Researcher: How does an antibody grip a surface where greasy side chains lie among acids and bases, so that a charge suited to one neighbour may repel the next? The target is a DUF2147 domain-containing protein from Bacteroidota.

Target sequence: MKKLFLAIFISGFSFQAIASFTDTLLTGTWKGTSICQIKSSPCHDEISVCHISKTDKEGIYRLIMNKMVNGVEEDMGVLDFTYDAVAGTLSYKDETHNAEWKFSIKGKTMDGTAIVKGQLYRIIKLTKEK

Starting Fv: VH: QVQLQESGPGLVAPSQSLSITCTVSGFSLSRATVNWVRQPPGKGLEWLGMILFGGTTSYNSALKSRLSISKDNSKSQVFLKMNSLHTDDTARYYCARQFLLPIDYWGQGTTVTVSS VL: DIVLTQSPASLSASVGETVTITCRASGNVGDDLAWYQQKQGKSPQLLVYYASILEDGVPSRFSGSGSGTQYSLKINSLQPDDFGSYYCQHRRQNRYTFGGGTKLEIK

Predicted structure:
Amino acid sequence: MKKLFLAIFISGFSFQAIASFTDTLLTGTWKGTSICQIKSSPCHDEISVCHISKTDKEGIYRLIMNKMVNGVEEDMGVLDFTYDAVAGTLSYKDETHNAEWKFSIKGKTMDGTAIVKGQLYRIIKLTKEK
Amino acid sequence: QVQLQESGPGLVAPSQSLSITCTVSGFSLSRATVNWVRQPPGKGLEWLGMILFGGTTSYNSALKSRLSISKDNSKSQVFLKMNSLHTDDTARYYCARQFLLPIDYWGQGTTVTVSS
Amino acid sequence: DIVLTQSPASLSASVGETVTITCRASGNVGDDLAWYQQKQGKSPQLLVYYASILEDGVPSRFSGSGSGTQYSLKINSLQPDDFGSYYCQHRRQNRYTFGGGTKLEIK
Repeated sequence: MKKLFLAIFISGFSFQAIASFTDTLLTGTWKGTSICQIKSSPCHDEISVCHISKTDKEGIYRLIMNKMVNGVEEDMGVLDFTYDAVAGTLSYKDETHNAEWKFSIKGKTMDGTAIVKGQLYRIIKLTKEK
Repeated sequence: QVQLQESGPGLVAPSQSLSITCTVSGFSLSRATVNWVRQPPGKGLEWLGMILFGGTTSYNSALKSRLSISKDNSKSQVFLKMNSLHTDDTARYYCARQFLLPIDYWGQGTTVTVSS
Repeated sequence: DIVLTQSPASLSASVGETVTITCRASGNVGDDLAWYQQKQGKSPQLLVYYASILEDGVPSRFSGSGSGTQYSLKINSLQPDDFGSYYCQHRRQNRYTFGGGTKLEIK
């Protein structure tokens, strides 16, 4: 009984959940800028820090989206993004707040937008740190 | 469906401890931050503290020494404990979900009266 | 810590009037400011986030704005359902702060 369960575990189909090429590319810490596009509002530019981890669902990645305030990360929330491998994009749409984040990934850079209520709110540029 | 519901003791004696449970549904506590806010009768809203998705807590500095927030993700429950109660701790106590920066869903609140 | 000072603390107005409630921050909070409505006996409800963006389902007669450290909630053409208390709120460094509130009463 125990030896059979251990052998199944060691044969390692769960360990052969090989970080796909995409998982290795995306997971980690990404840092850069979020530039406010709403000039007449109190919105302002921020340093963005995004921590990406994989989920149990293929093509779905968890993003912890933070900003830096006086050298400290402020927690802004956790979102699950859909990766489109053909387009090379990560995207999330928040139907509750009618908000959309979309990133185009090229190597260790992400270029994207935050659109809120159909209006371009931020241009975001991130570089992978590790 | 996003819902939060507070359950508390109603009446508590001074110097005792308050324990309130927030039961949530329609979202996962492993992906959301929950805040505690109170409102004394006829007064404004006072933020007490929060527990982030990963379990880190942050508290109102004036109340920090008396507060403890914890959660059980598997039971979909968040817990507030406040020690050394005074009569001016009488209030309606809310738990509320944070989405990004705003608090977007509130429980109905539970009234706690601190009286002899 | 940031202090939010709301004014007025209370006001009376008639249906159909336009009112403005202000919230002054003691420091620069950018667009990290929200407005909540609380009807008597009810839980607070989100009205405005990011200083000027209306929560879905909020009537367009509500609007939020800000300049510097001064923020405003404007309610055009007051309806009976608009009477209650209003709170501004910000979040900084994992700490929330509420304004003292404004009670809007029917004249």

Modeller: Every structure here is a model, and every binding effect is computed from it, not measured. Numbering runs sequentially along each chain. Binder residues carry VH or VL; the others are the target's.

Researcher: What does swapping VH leucine 100 to tryptophan do?

Modeller: Predicted affinity increases greatly, making this the running best. The leucine touched Trp101 and made a backbone hydrogen bond with Met76. The indole gives up that bond but spreads across Asp94, His97, Ala99 and Trp101, and hydrogen-bonds to Asp94. A broad ring with a donor seems to suit this partly polar patch.

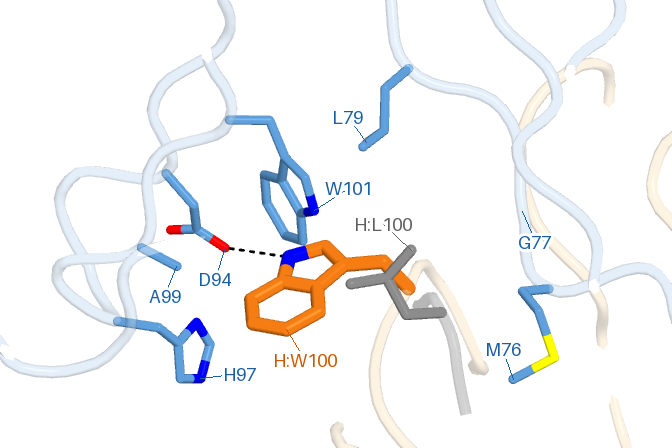
VH leucine 100 to tryptophan near Asp94, His97 and Trp101, with old side chains gray, new ones orange and target residues blue. Each close-up shows one of several predicted models, with close polar atoms joined by dashes; the description keeps to bonds found in a majority of the models.

Researcher: And VH tryptophan 100 to phenylalanine?

Modeller: That is a large predicted loss, so tryptophan stays. The pose shifts, and the smaller ring lies against Leu79, Tyr92 and Trp101, with no donor for Asp94. Aromaticity alone appears insufficient.

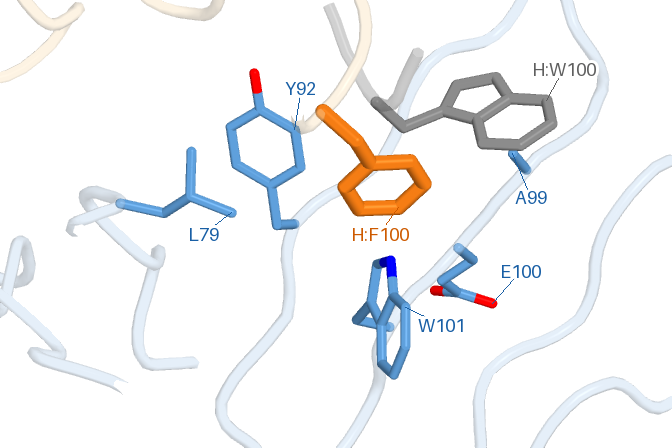
VH tryptophan 100 to phenylalanine near Leu79, Tyr92 and Trp101, with the old binder overlaid on the new pose.

Researcher: What about VH leucine 52 to phenylalanine, with VL aspartate 32 to glutamate, tyrosine 49 to threonine and asparagine 94 to isoleucine?

Modeller: The design is predicted to bind more weakly. The phenylalanine and glutamate keep their predecessors' partners, and VL Ile94 engages Glu74. But VL Thr49 loses the tyrosine's contact with Val116, and VH Trp100 no longer rests against Asp94. No single swap can be blamed.

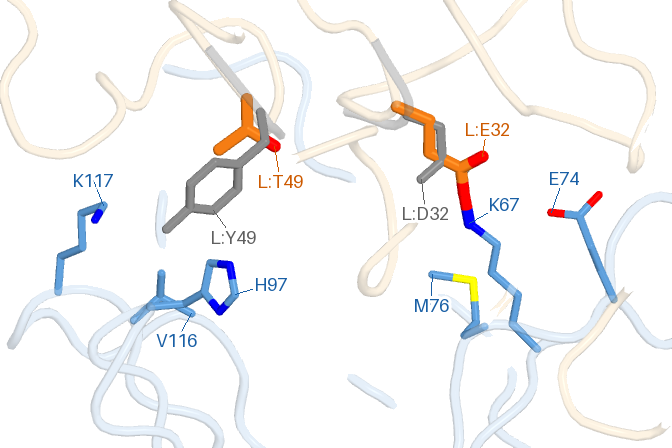
VL aspartate 32 to glutamate and tyrosine 49 to threonine, near Lys67, Glu74 and Val116.

Researcher: VL aspartate 31 to isoleucine?

Modeller: It is predicted to be deleterious. Isoleucine still touches Pro42 and Cys43, but forfeits the hydrogen bond to Tyr121 and salt bridge with Arg122. Those probably outweigh the aspartate's repulsion from Glu46.

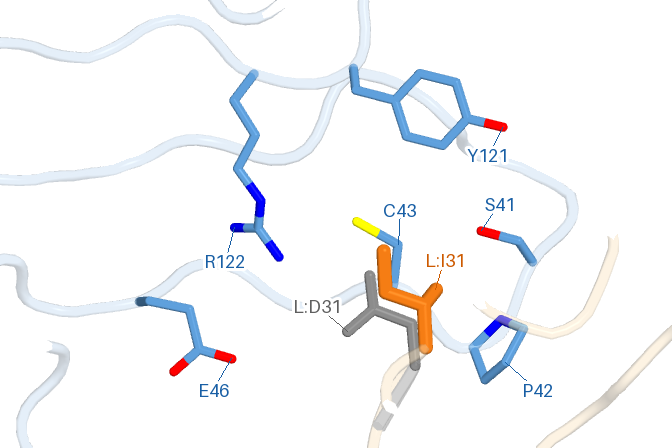
VL aspartate 31 to isoleucine, near Pro42, Tyr121 and Arg122.

Researcher: Suppose VL takes aspartate 31 to histidine, glutamate 55 to valine, arginine 91 to threonine and arginine 92 to glutamate.

Modeller: Predicted affinity decreases sharply. VL His31 hydrogen-bonds to Tyr121 and Arg122 but lacks the salt bridge. VL Val55 loses the bond to His97, and VL Thr91 the links to Glu74 and Asp75. VL Glu92 pairs with Lys67 yet sits near acidic Glu74. The polar losses plausibly add up.

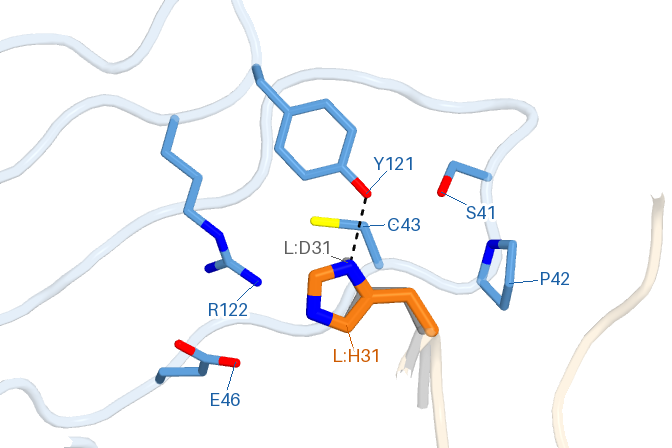
VL aspartate 31 to histidine, near Glu46, Tyr121 and Arg122.

Researcher: How do VL serine 52 to threonine and arginine 92 to tyrosine fare?

Modeller: They give a predicted gain and join the running best. VL Tyr92 keeps the arginine's contact with Val69 and adds a hydrogen bond to Asn70, while VL position 52 only grazes the target with either residue. Tyrosine is the likelier contributor, though the swaps are not separated.

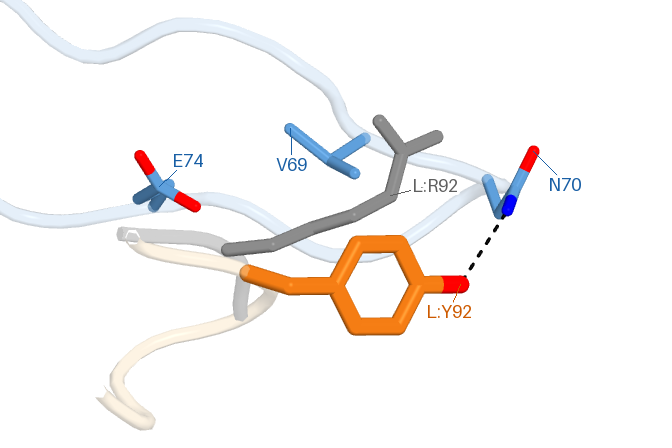
VL arginine 92 to tyrosine, near Val69 and Asn70.

Researcher: What of VH arginine 31 to isoleucine and phenylalanine 53 to histidine, plus VL arginine 91 to lysine and glutamine 93 to leucine?

Modeller: This design is superior by the score and becomes the running best. VH Ile31 sacrifices a salt bridge with Asp80 but lies against Arg62 and Val78 without the arginine's charge repulsion. VH His53 keeps Ile64 and Val78 and hydrogen-bonds to Asp75. VL Lys91 moves the salt bridge from Glu74 to Asp75, and VL Leu93 retains Val69 and the backbone bond to Glu74. Better pairing of Asp75 may help, but the credit belongs to the set.

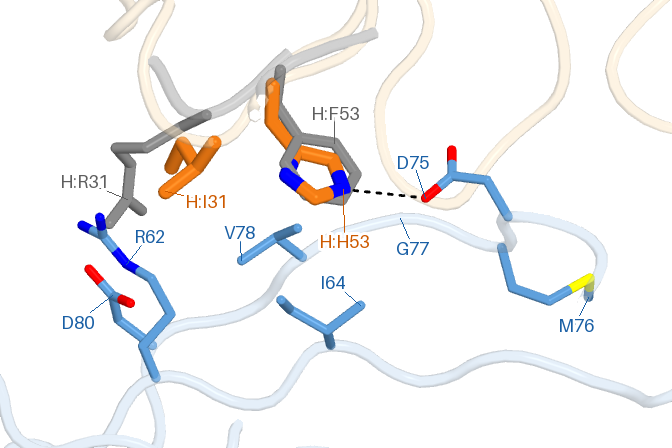
VH phenylalanine 53 to histidine and arginine 31 to isoleucine, near Arg62, Asp75 and Val78.

Researcher: VH alanine 32 to serine with phenylalanine 99 to tyrosine?

Modeller: The pair is predicted to be neutral and is not kept. VH position 32 stays clear of the target. VH Tyr99 still meets Leu79 and adds a hydrogen bond to the target's Tyr92, which perhaps only repays the water displaced.

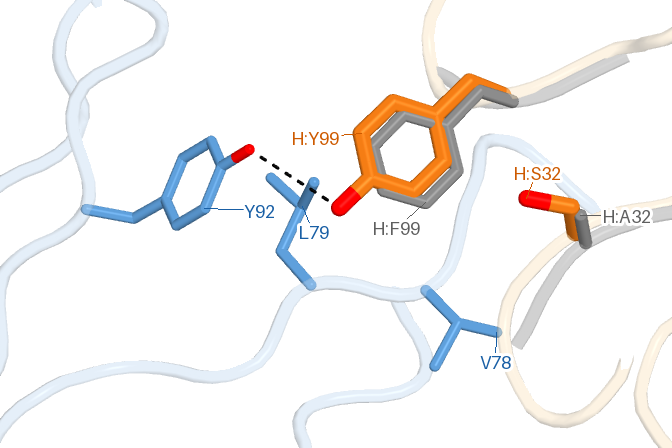
VH phenylalanine 99 to tyrosine and alanine 32 to serine, near Leu79 and the target's Tyr92.

Researcher: And VL aspartate 31 to glutamate?

Modeller: Predicted affinity holds about level, so aspartate remains. Glutamate preserves the bonds to Tyr121 and Arg122. Compared with isoleucine, this suggests that the carboxylate matters more than its reach.

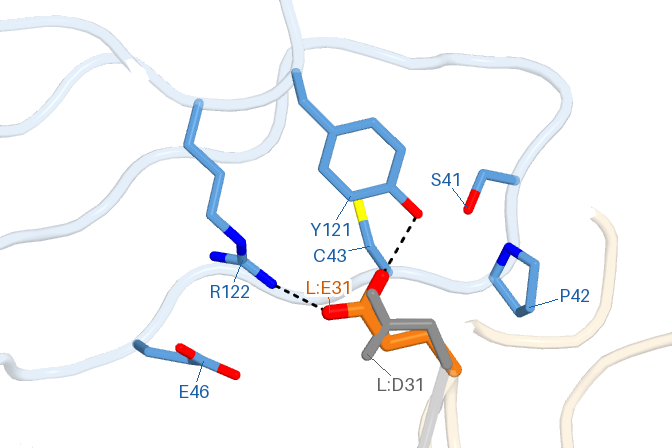
VL aspartate 31 to glutamate, near Pro42, Tyr121 and Arg122.

Researcher: VH serine 30 to isoleucine?

Modeller: There is no clear predicted change, and serine stays. Either residue merely brushes Arg62, so the extra hydrocarbon probably has little to bury against.

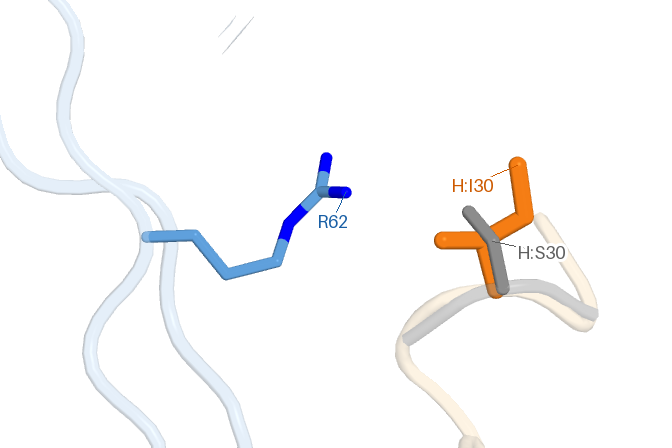
VH serine 30 to isoleucine, beside Arg62.

Researcher: What follows from VH glutamine 98 to arginine with VL leucine 33 to phenylalanine?

Modeller: The design scores about the same and is set aside. A hydrogen bond to Asp75 becomes a salt bridge, while VL position 33 makes no lasting contact. Asp75 already has VL Lys91, so another cation may add little.

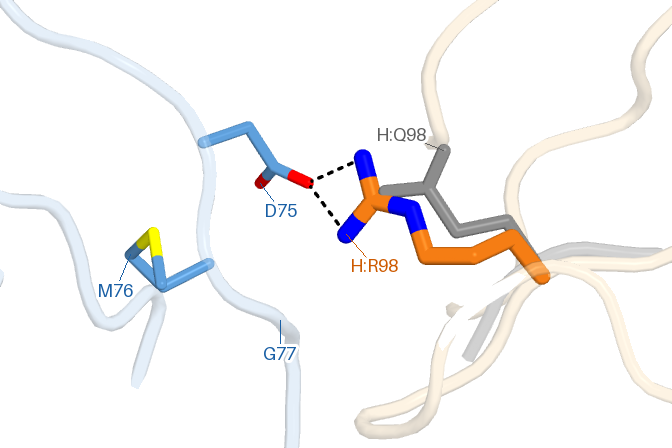
VH glutamine 98 to arginine, near Asp75 and Met76.

Researcher: Take VH serine 30 to alanine, tryptophan 100 to leucine and leucine 101 to glycine, with VL leucine 93 to glutamine.

Modeller: Together they are a predicted loss. VH Leu100 touches Gly77, Leu79 and Trp101 but abandons Asp94, His97 and Ala99. VH Gly101 also lets go of His97, VL Gln93 leaves Val69, and VH Ala30 stays peripheral. Losing the indole is a likely cause, given its earlier effect alone.

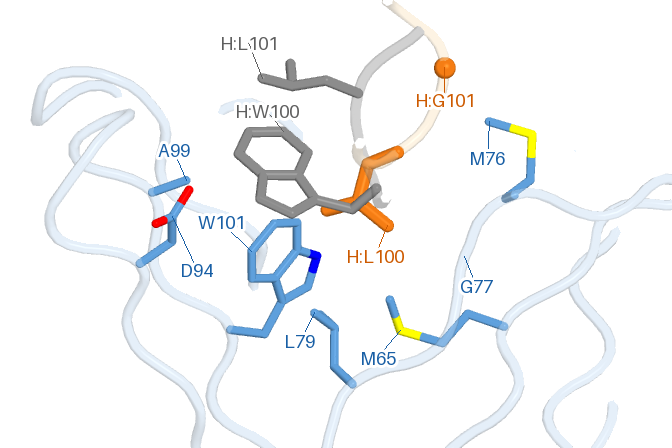
VH tryptophan 100 to leucine and leucine 101 to glycine, near Leu79, Asp94 and Trp101.

Researcher: How about VH isoleucine 31 to arginine, phenylalanine 99 to tyrosine and tryptophan 100 to phenylalanine, with VL tyrosine 92 to arginine?

Modeller: That design is inferior by the score. VH Arg31 regains both the Asp80 bridge and the Arg62 repulsion, and VH Tyr99 stays on Leu79. VH Phe100 loses the bond to Asp94, and VL Arg92 the bond to Asn70. Phenylalanine is a suspect, having lowered predicted affinity by itself.

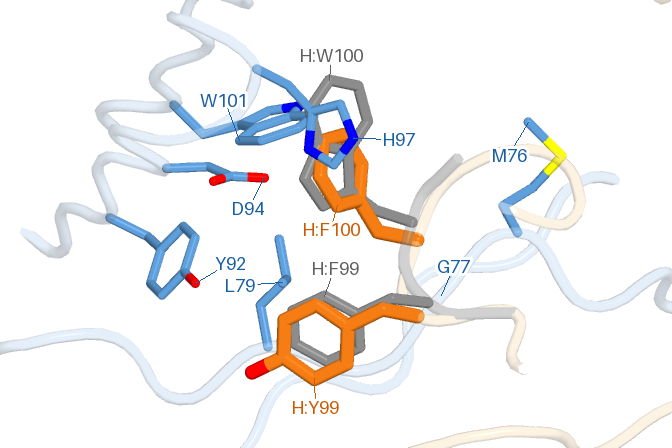
VH tryptophan 100 to phenylalanine and phenylalanine 99 to tyrosine, near Leu79, Asp94 and Trp101.

Researcher: And combining VH serine 30 to isoleucine with glutamine 98 to arginine?

Modeller: This is predicted to be neutral, leaving the running best unchanged. The isoleucine hardly reaches Arg62. VH Arg98 bridges to Asp75 while VL Lys91 loses its own bridge there, apparently an even exchange.

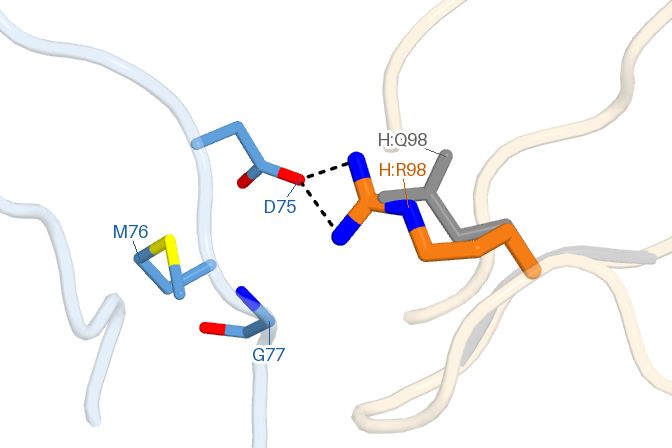
VH glutamine 98 to arginine, beside Asp75 and Gly77.

Researcher: VH serine 30 to asparagine, with VL aspartate 32 to asparagine, tyrosine 49 to phenylalanine and tyrosine 50 to phenylalanine?

Modeller: Predicted affinity hardly moves, and none is adopted. The rings still meet His97 and Tyr121, so their hydroxyls look dispensable. VL Asn32 sheds both attraction to Lys67 and repulsion from Glu46, which may cancel. VH Asn30 remains at the rim.

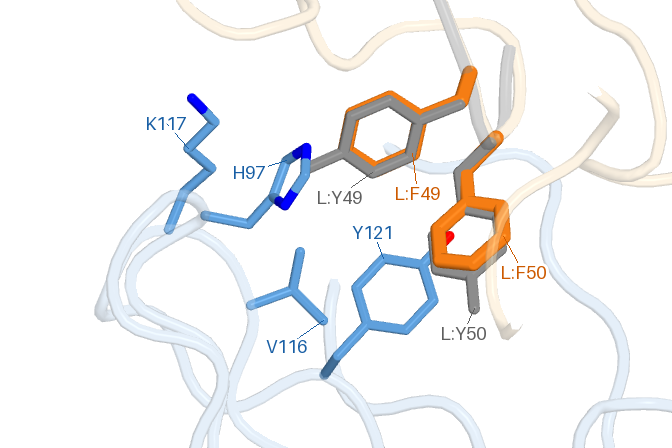
VL tyrosines 49 and 50 to phenylalanine, near His97, Val116 and Tyr121.

Researcher: What about VL tyrosine 49 to leucine and tyrosine 50 to aspartate?

Modeller: The pair is predicted to be deleterious. VL Leu49 loses His97, and VL Asp50 replaces ring contact on Tyr121 with a hydrogen bond. Since phenylalanines are tolerated, at least one ring probably matters.

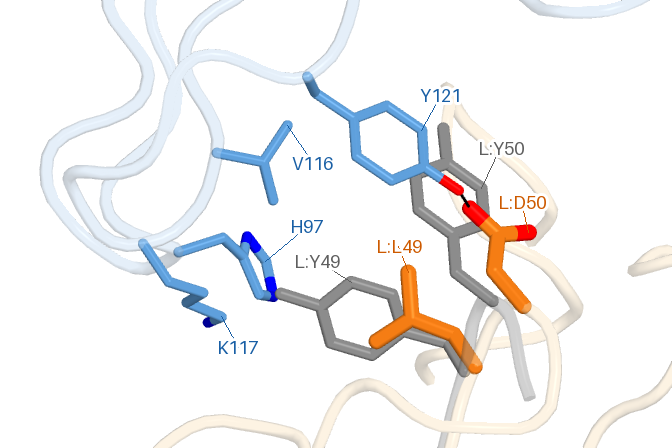
VL tyrosine 50 to aspartate and tyrosine 49 to leucine, near His97 and Tyr121.

Researcher: And VH isoleucine 31 to methionine, with VL leucine 54 to glutamine, lysine 91 to arginine and tyrosine 92 to glutamine?

Modeller: Predicted binding is about equal, so these are not kept. VH Met31 extends to Leu79 and Asp80, and VL Gln54 gains a backbone bond to Lys117. VL Arg91 bridges to Glu74 instead of Asp75, while VL Gln92 keeps Val69 but loses Asn70. Gains and losses may balance.

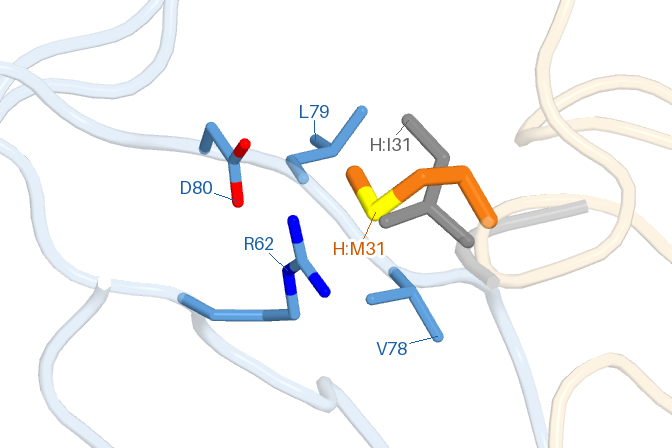
VH isoleucine 31 to methionine, near Arg62, Val78, Leu79 and Asp80.

Researcher: Which design is best overall, and what does this target want?

Modeller: The best carries VH Ile31, His53 and Trp100 with VL Thr52, Lys91, Tyr92 and Leu93. It is predicted to bind far more tightly than the start, with a confidently modelled interface.

Its sequence: VH: QVQLQESGPGLVAPSQSLSITCTVSGFSLSIATVNWVRQPPGKGLEWLGMILHGGTTSYNSALKSRLSISKDNSKSQVFLKMNSLHTDDTARYYCARQFWLPIDYWGQGTTVTVSS VL: DIVLTQSPASLSASVGETVTITCRASGNVGDDLAWYQQKQGKSPQLLVYYATILEDGVPSRFSGSGSGTQYSLKINSLQPDDFGSYYCQHKYLNRYTFGGGTKLEIK

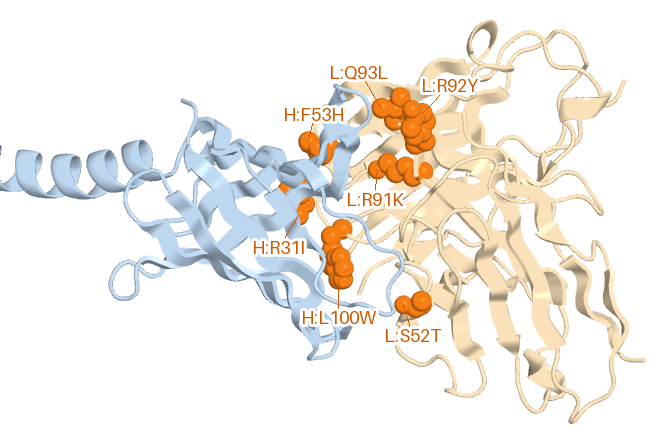
The final complex, with the target pale blue, the binder pale orange and side chains that differ from the start as orange spheres.

Modeller: The predictions most clearly favor tryptophan at VH 100, covering the Trp101 patch and bonding to Asp94, and an acid at VL 31 for Tyr121 and Arg122. With less certainty, since these swaps come in groups, they favor aromatic rings at VL 49 and 50, a cation at VL 91 and a donor at VH 53 facing Glu74 and Asp75, a nonpolar VH 31 beside Arg62, and an uncharged VL 92 against Val69. They argue against shrinking VH 100, making VL 31 hydrophobic, or stripping away the VL rings and polar anchors. Extra bulk at VH 30 and another cation at Asp75 bring no predicted benefit.